A histidine on a strand of a bacterial haloacid dehalogenase marks the site considered here, flanked by a proline-bearing loop and a helix that presents alanines, a lysine and a tyrosine. The binder is a nanobody (VHH). All structures and binding effects described here are inferred by computation, and none has been observed experimentally.

The target sequence is: MQVVIFDFYGVIYNPLTSQPTAGLREFVELLNAQAVHCGVASSTQSSTIETFLQEHGLDSYFPVVIGSDKVTRIKPDPECYRAVAKAYTVQPADCIVIDDSLDAVAEAKQAGFETVFFGNDLDSFEKIATLLKL

The starting nanobody is: QVQLVESGGGLVQAGDSLRLSCAASGLTSSILVMGWFRQAPGREREFVASIPVKGAATYGTDSVKGRFAISRDNAKNTMYLQMNSLKPEDTAVYYCAAVGWSSATDLEMYWGQGTQVTVSS

This is the structural model for those sequences.
Amino acid sequence: MQVVIFDFYGVIYNPLTSQPTAGLREFVELLNAQAVHCGVASSTQSSTIETFLQEHGLDSYFPVVIGSDKVTRIKPDPECYRAVAKAYTVQPADCIVIDDSLDAVAEAKQAGFETVFFGNDLDSFEKIATLLKL
Amino acid sequence: QVQLVESGGGLVQAGDSLRLSCAASGLTSSILVMGWFRQAPGREREFVASIPVKGAATYGTDSVKGRFAISRDNAKNTMYLQMNSLKPEDTAVYYCAAVGWSSATDLEMYWGQGTQVTVSS
């Protein structure tokens, strides 16, 4: 595992609180400690995502942000995930996509990414960290 | 649109240090990530290290971790690879690489011509 690709809305961003999702910072710190890159792939505009990350001191963990303005085809098309992989010079199989959209997760898996659906039994970063043995 | 020029390669003895430089020119404001790859004769090109313009460096294998250090000077658009405690198995052509935007929606990967590092026993 070399790259984790995060959805923004409902994954990084908690729309109920307008804050980062609980446990996100600790999760990306664990990934960083293991030399795992992080990126964002979202149907939200890149500048909106970048502003949010800066406001919460998270921007240094996400140097690659691929929003709707950086792709020609939005989710569930996997273009945005492929763009993060390309920026880090890795293959889809070297990446894990964390997204709360079933259609996006299905398309990402078909494109060769490993995937985690954020929801149901895996609705917290603590549970995902346990799954990934972090 | 981005040109990369490596320097600093050469012939050294096992245990020596060497510092590689990669100067970027052209559309450098579009660069997201820079890195080093290497290719020994008869082998596939392998990842050595990378550094995003903003963020922490990463290293390809445990054998280089702790011996090699990648850094950037953003003002000079120059990336460095400090290689310490060199071993004969580090002998390879070392390539600078960068990934950046070539248009609003296209990422492009750029390569330097490579610099030879030879480590004698």

Residues are numbered sequentially along each chain, not by an antibody scheme. At the outset, CDR2 lies against the target's His37 and Pro63, and Val33 of CDR1 against its Tyr88. CDR3 covers target residues Ile66, Lys70 to Thr72, Ala83, Lys86 and Ala87, and joins framework Phe37 in touching the target's Thr89. Each candidate is made from, and compared with, the best design so far, called the reference. Mutated residues always belong to the binder, and the partners they touch to the target.

The first candidate changes threonine 28 to valine in CDR1 and methionine 109 to isoleucine in CDR3. Thr28 has no steady partner, while Met109 rests on Thr89. The pair scores above the starting design and becomes the reference. Val28 stays clear of the target, but Ile109 touches Lys86 as well as Thr89; the binder's Ser50 also gains a hydrogen bond to His37, which Pro52 leaves. A branched hydrophobic residue may suit the lysine's aliphatic stem, although the two mutations cannot be credited separately.

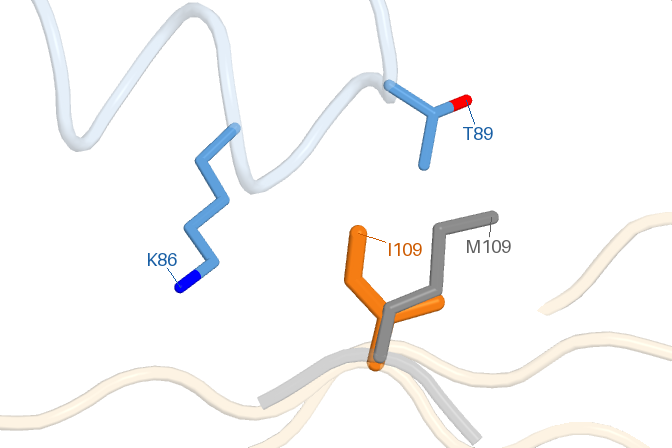
Methionine 109 to isoleucine near Lys86 and Thr89, with the old side chain gray, the new one orange and target residues blue. Each close-up shows one of several predicted models, with close polar atoms joined by dashes; the text counts only contacts that most of the models share.

Threonine 58 to histidine is next paired with valine 99 to tryptophan. Thr58, in CDR2, lies against Ala35 and His37 and hydrogen-bonds to the latter, and Val99, in CDR3, sits on Ala87. This candidate scores far below the reference, and no reliable binding mode emerges. Both replacements are larger rings, and either could crowd an existing contact.

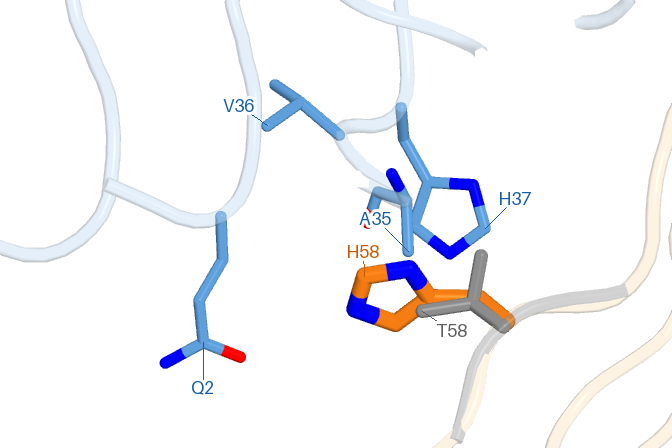
Threonine 58 to histidine, overlaid on the earlier pose beside Gln2, Ala35, Val36 and His37.

Another candidate takes alanine 56 to arginine and leucine 107 to aspartate. Ala56, in CDR2, only grazes Asn32, whereas Leu107, in CDR3, lies across Ala83, Lys86 and Ala87 and hydrogen-bonds to Lys86 through its backbone. Binding is predicted to be severely impaired. The nanobody adopts a different pose, with Arg56 lacking a steady partner and Asp107 meeting the target's Lys109 and Thr115 to Phe117. A carboxylate is probably a poor occupant of the original, largely nonpolar patch.

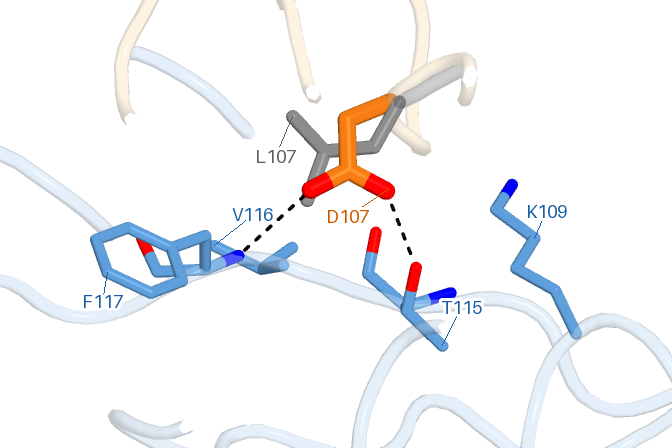
Leucine 107 to aspartate, with the old binder superposed on the new pose near target residues Lys109, Thr115, Val116 and Phe117.

Leucine 32 to arginine alters a CDR1 residue that just brushes Pro63 and Ala87. On its own, this mutation scores far below the reference and leaves the pose uncertain. Such light contact does not explain so large a loss; the leucine may support the shape of its loop, or the nonpolar surroundings may disfavor a charge.

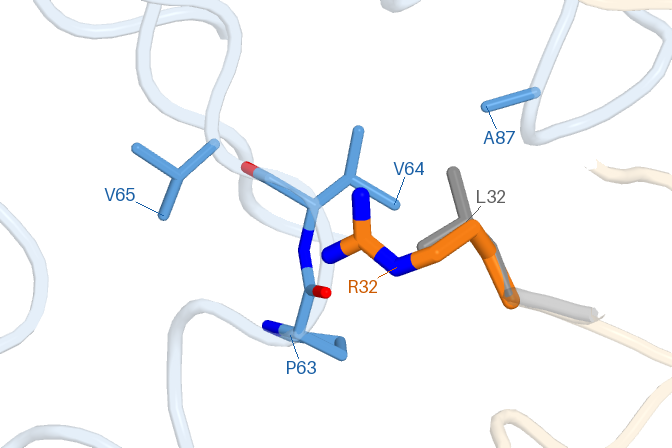
Leucine 32 to arginine, placed on the earlier pose near Pro63, Val64, Val65 and Ala87.

Alanine 57 to leucine enlarges a CDR2 residue with no lasting target contact. The mutation is predicted to improve binding and is carried forward. Leu57 reaches Asn32, while the binder's Val33 picks up Ala87 and its Phe37 regains Thr89. Ser50 now bonds to His37 through its backbone instead of its side chain, and Thr58 gives up both Ala35 and its hydrogen bond to His37. The longer side chain seems to fill unused space, which apparently outweighs that lost bond.

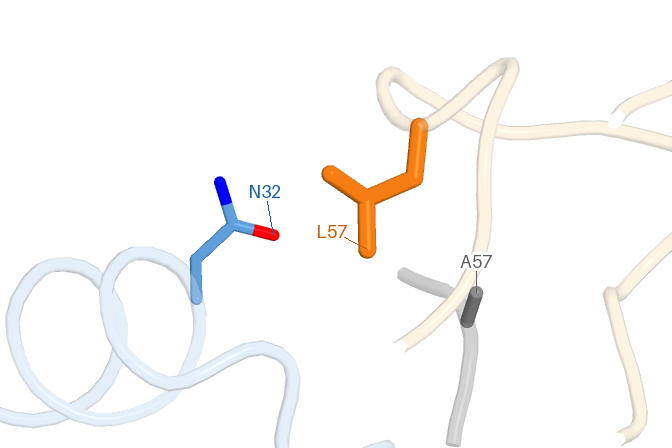
Alanine 57 to leucine beside Asn32, with the old binder superposed on the new pose.

Glycine 55 to tyrosine then accompanies valine 99 to phenylalanine. Gly55, in CDR2, skims Ser60, and Val99 still rests on Ala87. The combination falls far below the reference, with no dependable pose. A ring may fit poorly against Ala87, but replacing glycine could also restrict the CDR2 backbone.

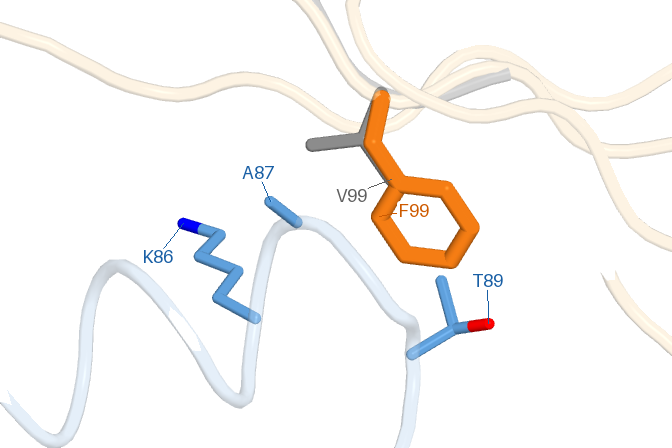
Valine 99 to phenylalanine, overlaid on the earlier pose near Lys86, Ala87 and Thr89.

Leucine 107 to tyrosine, made alone, replaces the side chain spanning Ala83, Lys86 and Ala87. A large impairment of binding is predicted, and the nanobody cannot be placed with confidence. Here the effect belongs to position 107 itself, suggesting that this stretch of helix accommodates a compact aliphatic group much better than a long, flat phenol.

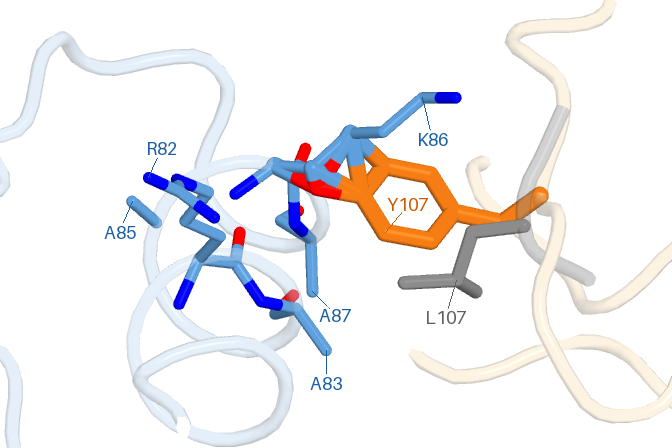
Leucine 107 to tyrosine with Arg82, Ala83, Ala85, Lys86 and Ala87.

The following candidate combines leucine 32 to tyrosine with leucine 107 to glutamate. Leu32 now grazes only Ala87, and Leu107 retains its helix contacts. It scores far below the reference and yields no trustworthy complex. Glutamate might be expected to pair with Lys86, but it would also lay a charge on the flanking alanines. Either lost leucine could be responsible.

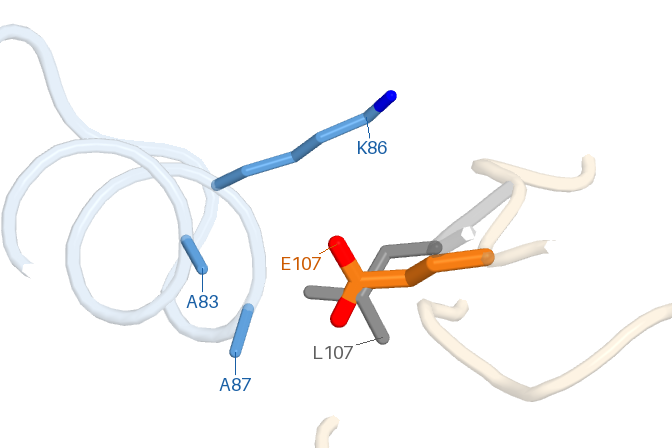
Leucine 107 to glutamate, placed on the earlier pose beside Ala83, Lys86 and Ala87.

Valine 33 to aspartate and valine 99 to glutamine affect residues that share Ala87, with Val33 also lying against Tyr88. Together they are predicted to impair binding greatly, and the pose is unresolved. Polar groups here would probably shed water without finding partners to compensate.

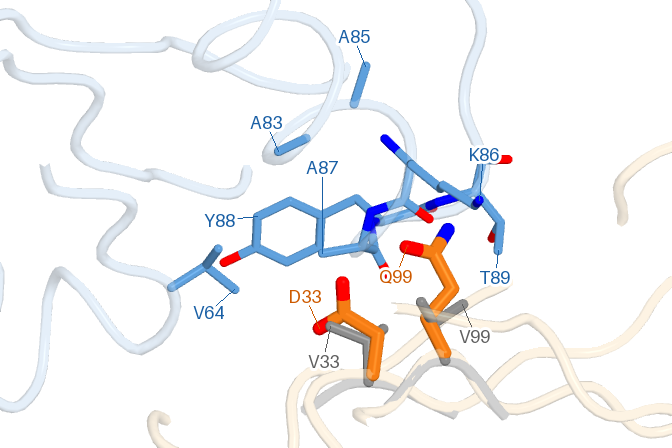
Valine 33 to aspartate and valine 99 to glutamine, overlaid on the earlier pose near Val64, Ala83 and Ala85 to Thr89.

Within CDR3, valine 99 to arginine is joined by tryptophan 101 to tyrosine. The valine covers Ala87, and the tryptophan covers Ile66 and Lys70. This candidate scores below the reference. Arg99 lies on Lys86 and Ala87 and hydrogen-bonds to Thr89 and the Lys86 backbone, but brings its positive charge close to that lysine's. Tyr101 keeps the tryptophan's partners and adds a hydrogen bond to the Lys70 backbone. Pro52 returns to His37 as Ser50 loses its backbone bond there. Charge repulsion may cancel the value of the new bonds.

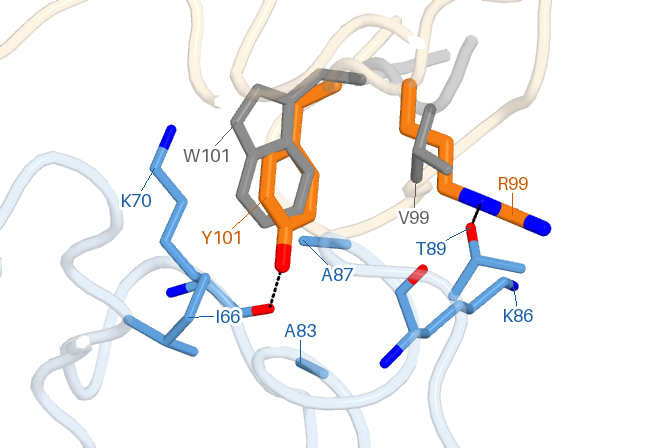
Valine 99 to arginine and tryptophan 101 to tyrosine among Ile66, Lys70, Ala83, Lys86, Ala87 and Thr89.

Valine 33 to phenylalanine keeps the residue facing Ala87 and Tyr88 hydrophobic while enlarging it. The resulting score is far below the reference, and no convincing pose is found. Since nothing else is mutated, hydrophobicity alone is evidently insufficient, and the space probably fits only a small side chain.

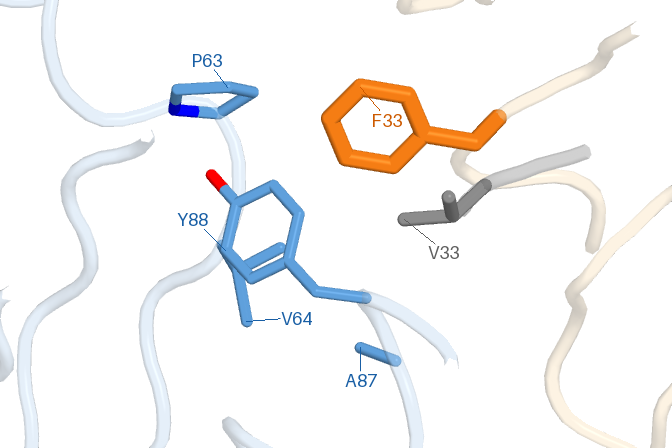
Valine 33 to phenylalanine near Pro63, Val64, Ala87 and Tyr88.

Serine 50 to glutamine is then combined with leucine 107 to tyrosine. Ser50, in CDR2, hydrogen-bonds to His37 through its backbone and to the backbone of Tyr88 through its hydroxyl; Leu107 occupies its usual helix patch. Predicted binding is much poorer, with no settled orientation. Tyr107 does as much alone, so little can be concluded about the glutamine.

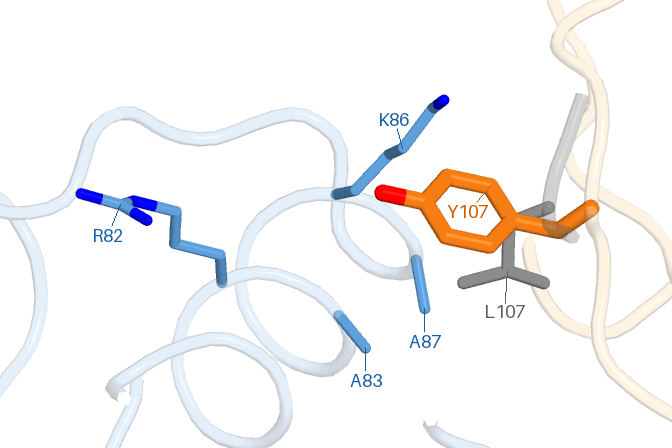
Leucine 107 to tyrosine, placed on the earlier pose with Arg82, Ala83, Lys86 and Ala87.

Valine 33 to tryptophan and proline 52 to tyrosine introduce rings on the approach to Tyr88. Both original residues touch it, with Val33 also meeting Ala87 and Pro52 meeting Pro63. The pair ranks far below the reference and gives no credible pose. Crowding is a likely cause, in keeping with phenylalanine at position 33, though the share due to Tyr52 is unknown.

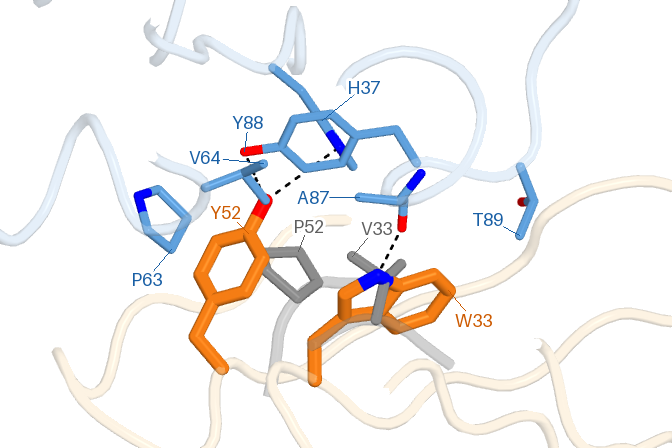
Proline 52 to tyrosine and valine 33 to tryptophan near His37, Pro63, Val64, Ala87, Tyr88 and Thr89.

In the next candidate, leucine 57 to isoleucine changes the residue on Asn32, and leucine 107 to glutamine changes the one on Ala83, Lys86 and Ala87. These mutations are predicted to impair binding. The pose shifts, leaving Ile57 without a steady contact and putting Gln107 against Val116 and Phe117, with a hydrogen bond to the latter's backbone. Glutamine is close to leucine in size, so its polarity may be what disfavors the original patch, although Ile57 could contribute.

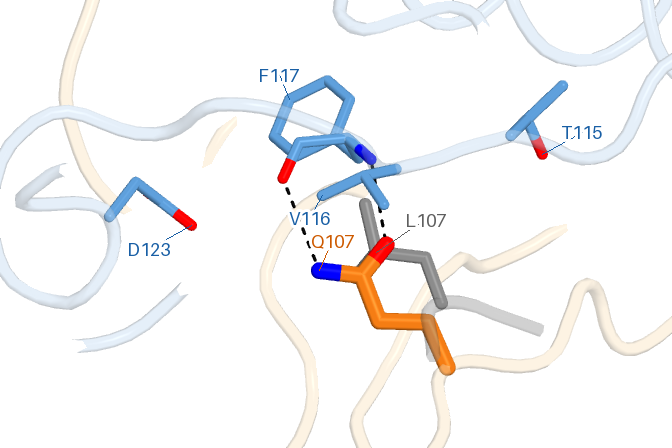
Leucine 107 to glutamine, with the old binder superposed on the new pose near Thr115, Val116, Phe117 and Asp123.

Proline 52 to valine exchanges the CDR2 ring lying against Pro63 and Tyr88 for a side chain of similar size. The candidate scores far below the reference. Val52 keeps only Pro63, and the damage spreads along the loop: Ser50 loses its backbone bond to His37, Ala56 its backbone bond to Ser60, and Leu57 its contact with Asn32. Proline's rigidity therefore seems to position CDR2 as a whole.

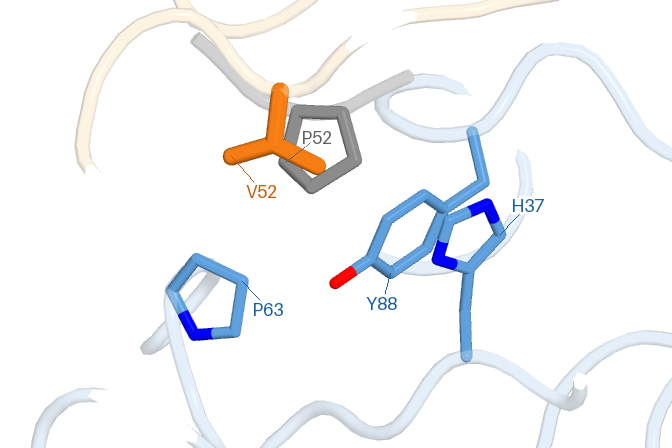
Proline 52 to valine with His37, Pro63 and Tyr88.

Serine 50 to glycine is tried with leucine 107 to histidine. The serine bonds to His37 and Tyr88, and the leucine lies along the helix at Ala83, Lys86 and Ala87. A large loss of binding is predicted, and the complex has no well-defined arrangement. Glycine removes a hydrogen-bonding hydroxyl, while histidine puts a polar ring on a nonpolar patch; either could account for the result.

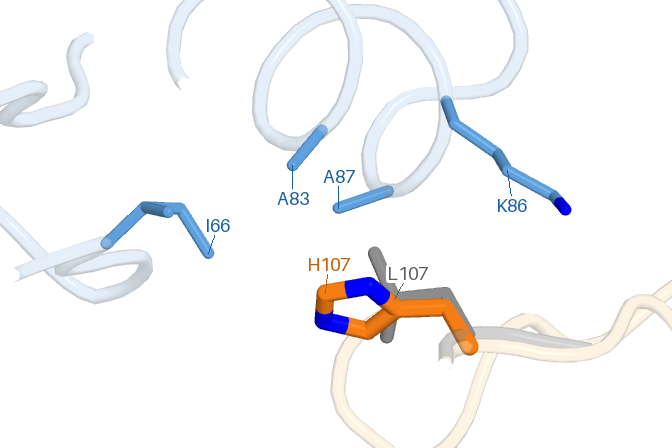
Leucine 107 to histidine, overlaid on the earlier pose near Ile66, Ala83, Lys86 and Ala87.

Alanine 56 to aspartate comes with serine 102 to alanine. Ala56 rests on Ser60 and shares a backbone hydrogen bond with it, while Ser102, in CDR3, has no stable partner. This candidate scores above the reference and replaces it. Neither new residue holds a steady target contact. Instead, the binder's Tyr59 reaches Gln2, Pro52 trades Tyr88 for His37, and Ser50 loses its backbone bond to His37. These contacts do not readily explain the gain, which may reflect altered loop conformations and cannot be assigned to either mutation.

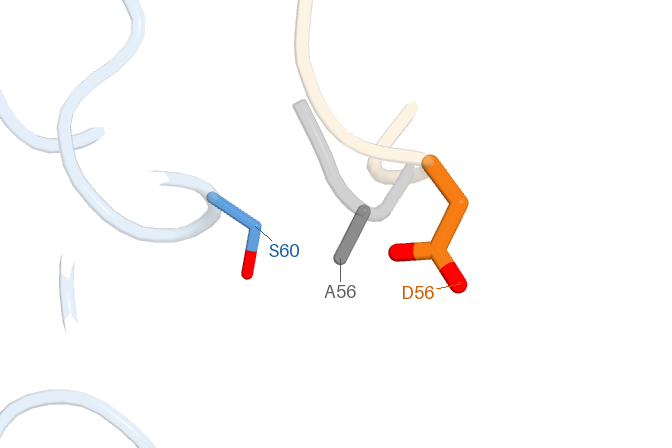
Alanine 56 to aspartate beside Ser60.

Glycine 55 to serine is paired with tryptophan 101 to tyrosine, changing a residue that grazes Ser60 and one that covers Ile66 and Lys70. The score is about level with the reference, which is retained. Ser55 hydrogen-bonds to the Ser60 backbone and touches Pro63, and Tyr101 preserves the tryptophan's contacts. The binder's Lys54 forms a salt bridge with Glu50, while Leu57 loses Ala35 and Leu107 loses Ala87. Gains and losses may balance. Tyrosine appears tolerable at 101, which hints that Arg99 was the larger liability in their earlier pairing.

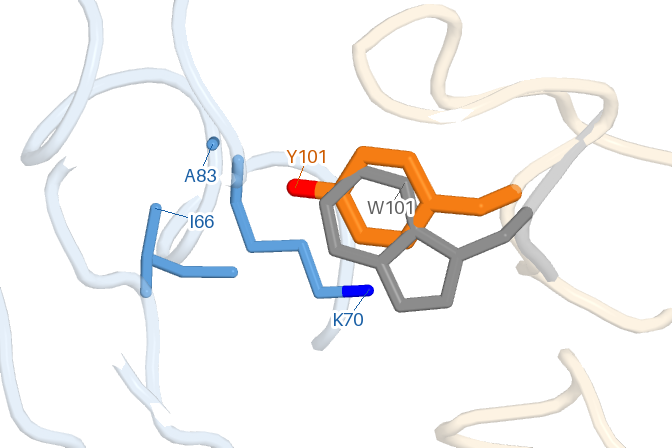
Tryptophan 101 to tyrosine near Ile66, Lys70 and Ala83.

The best design overall carries threonine 28 to valine, alanine 56 to aspartate, alanine 57 to leucine, serine 102 to alanine and methionine 109 to isoleucine. It scores far above the starting nanobody, and its interface is predicted with confidence.

Its sequence is: QVQLVESGGGLVQAGDSLRLSCAASGLVSSILVMGWFRQAPGREREFVASIPVKGDLTYGTDSVKGRFAISRDNAKNTMYLQMNSLKPEDTAVYYCAAVGWASATDLEIYWGQGTQVTVSS

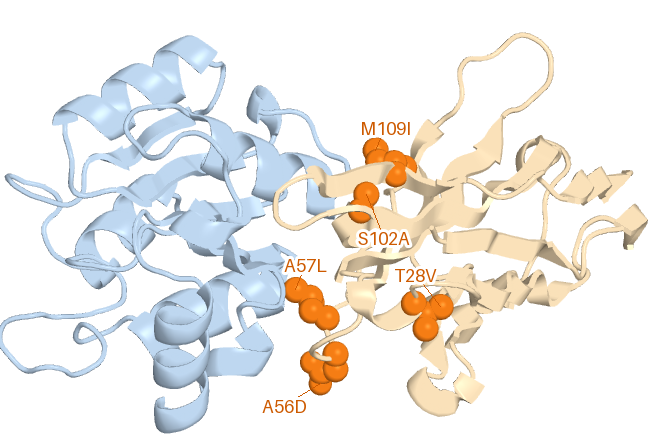
The final complex, with the target pale blue, the binder pale orange and side chains that differ from the start as orange spheres.

Against this target, the predictions favor closely fitted aliphatic side chains on the helix: Leu107 across Ala83, Lys86 and Ala87, Val33 against Ala87 and Tyr88, and Val99 on Ala87. At position 101 they favor an aromatic ring over Ile66 and Lys70, whether tryptophan or apparently tyrosine. In CDR2 they favor a rigid Pro52 against His37 and Pro63, and a leucine at 57 that reaches Asn32 and, in the best design, Ala35 and His37. The binder's Phe37, Lys54, Tyr59 and Thr105 complete the interface, though their requirements are untested.

The clearest things to avoid, each predicted to be harmful alone, are phenylalanine at 33, tyrosine at 107, valine at 52 and arginine at 32. Paired mutations also argue, less directly, against polar or charged residues at 33, 99 and 107 and against rings at 99. Extra hydrogen bonds do not reliably improve predicted binding here; the modelled gains come with the nonpolar core left intact and modest changes made around its edge.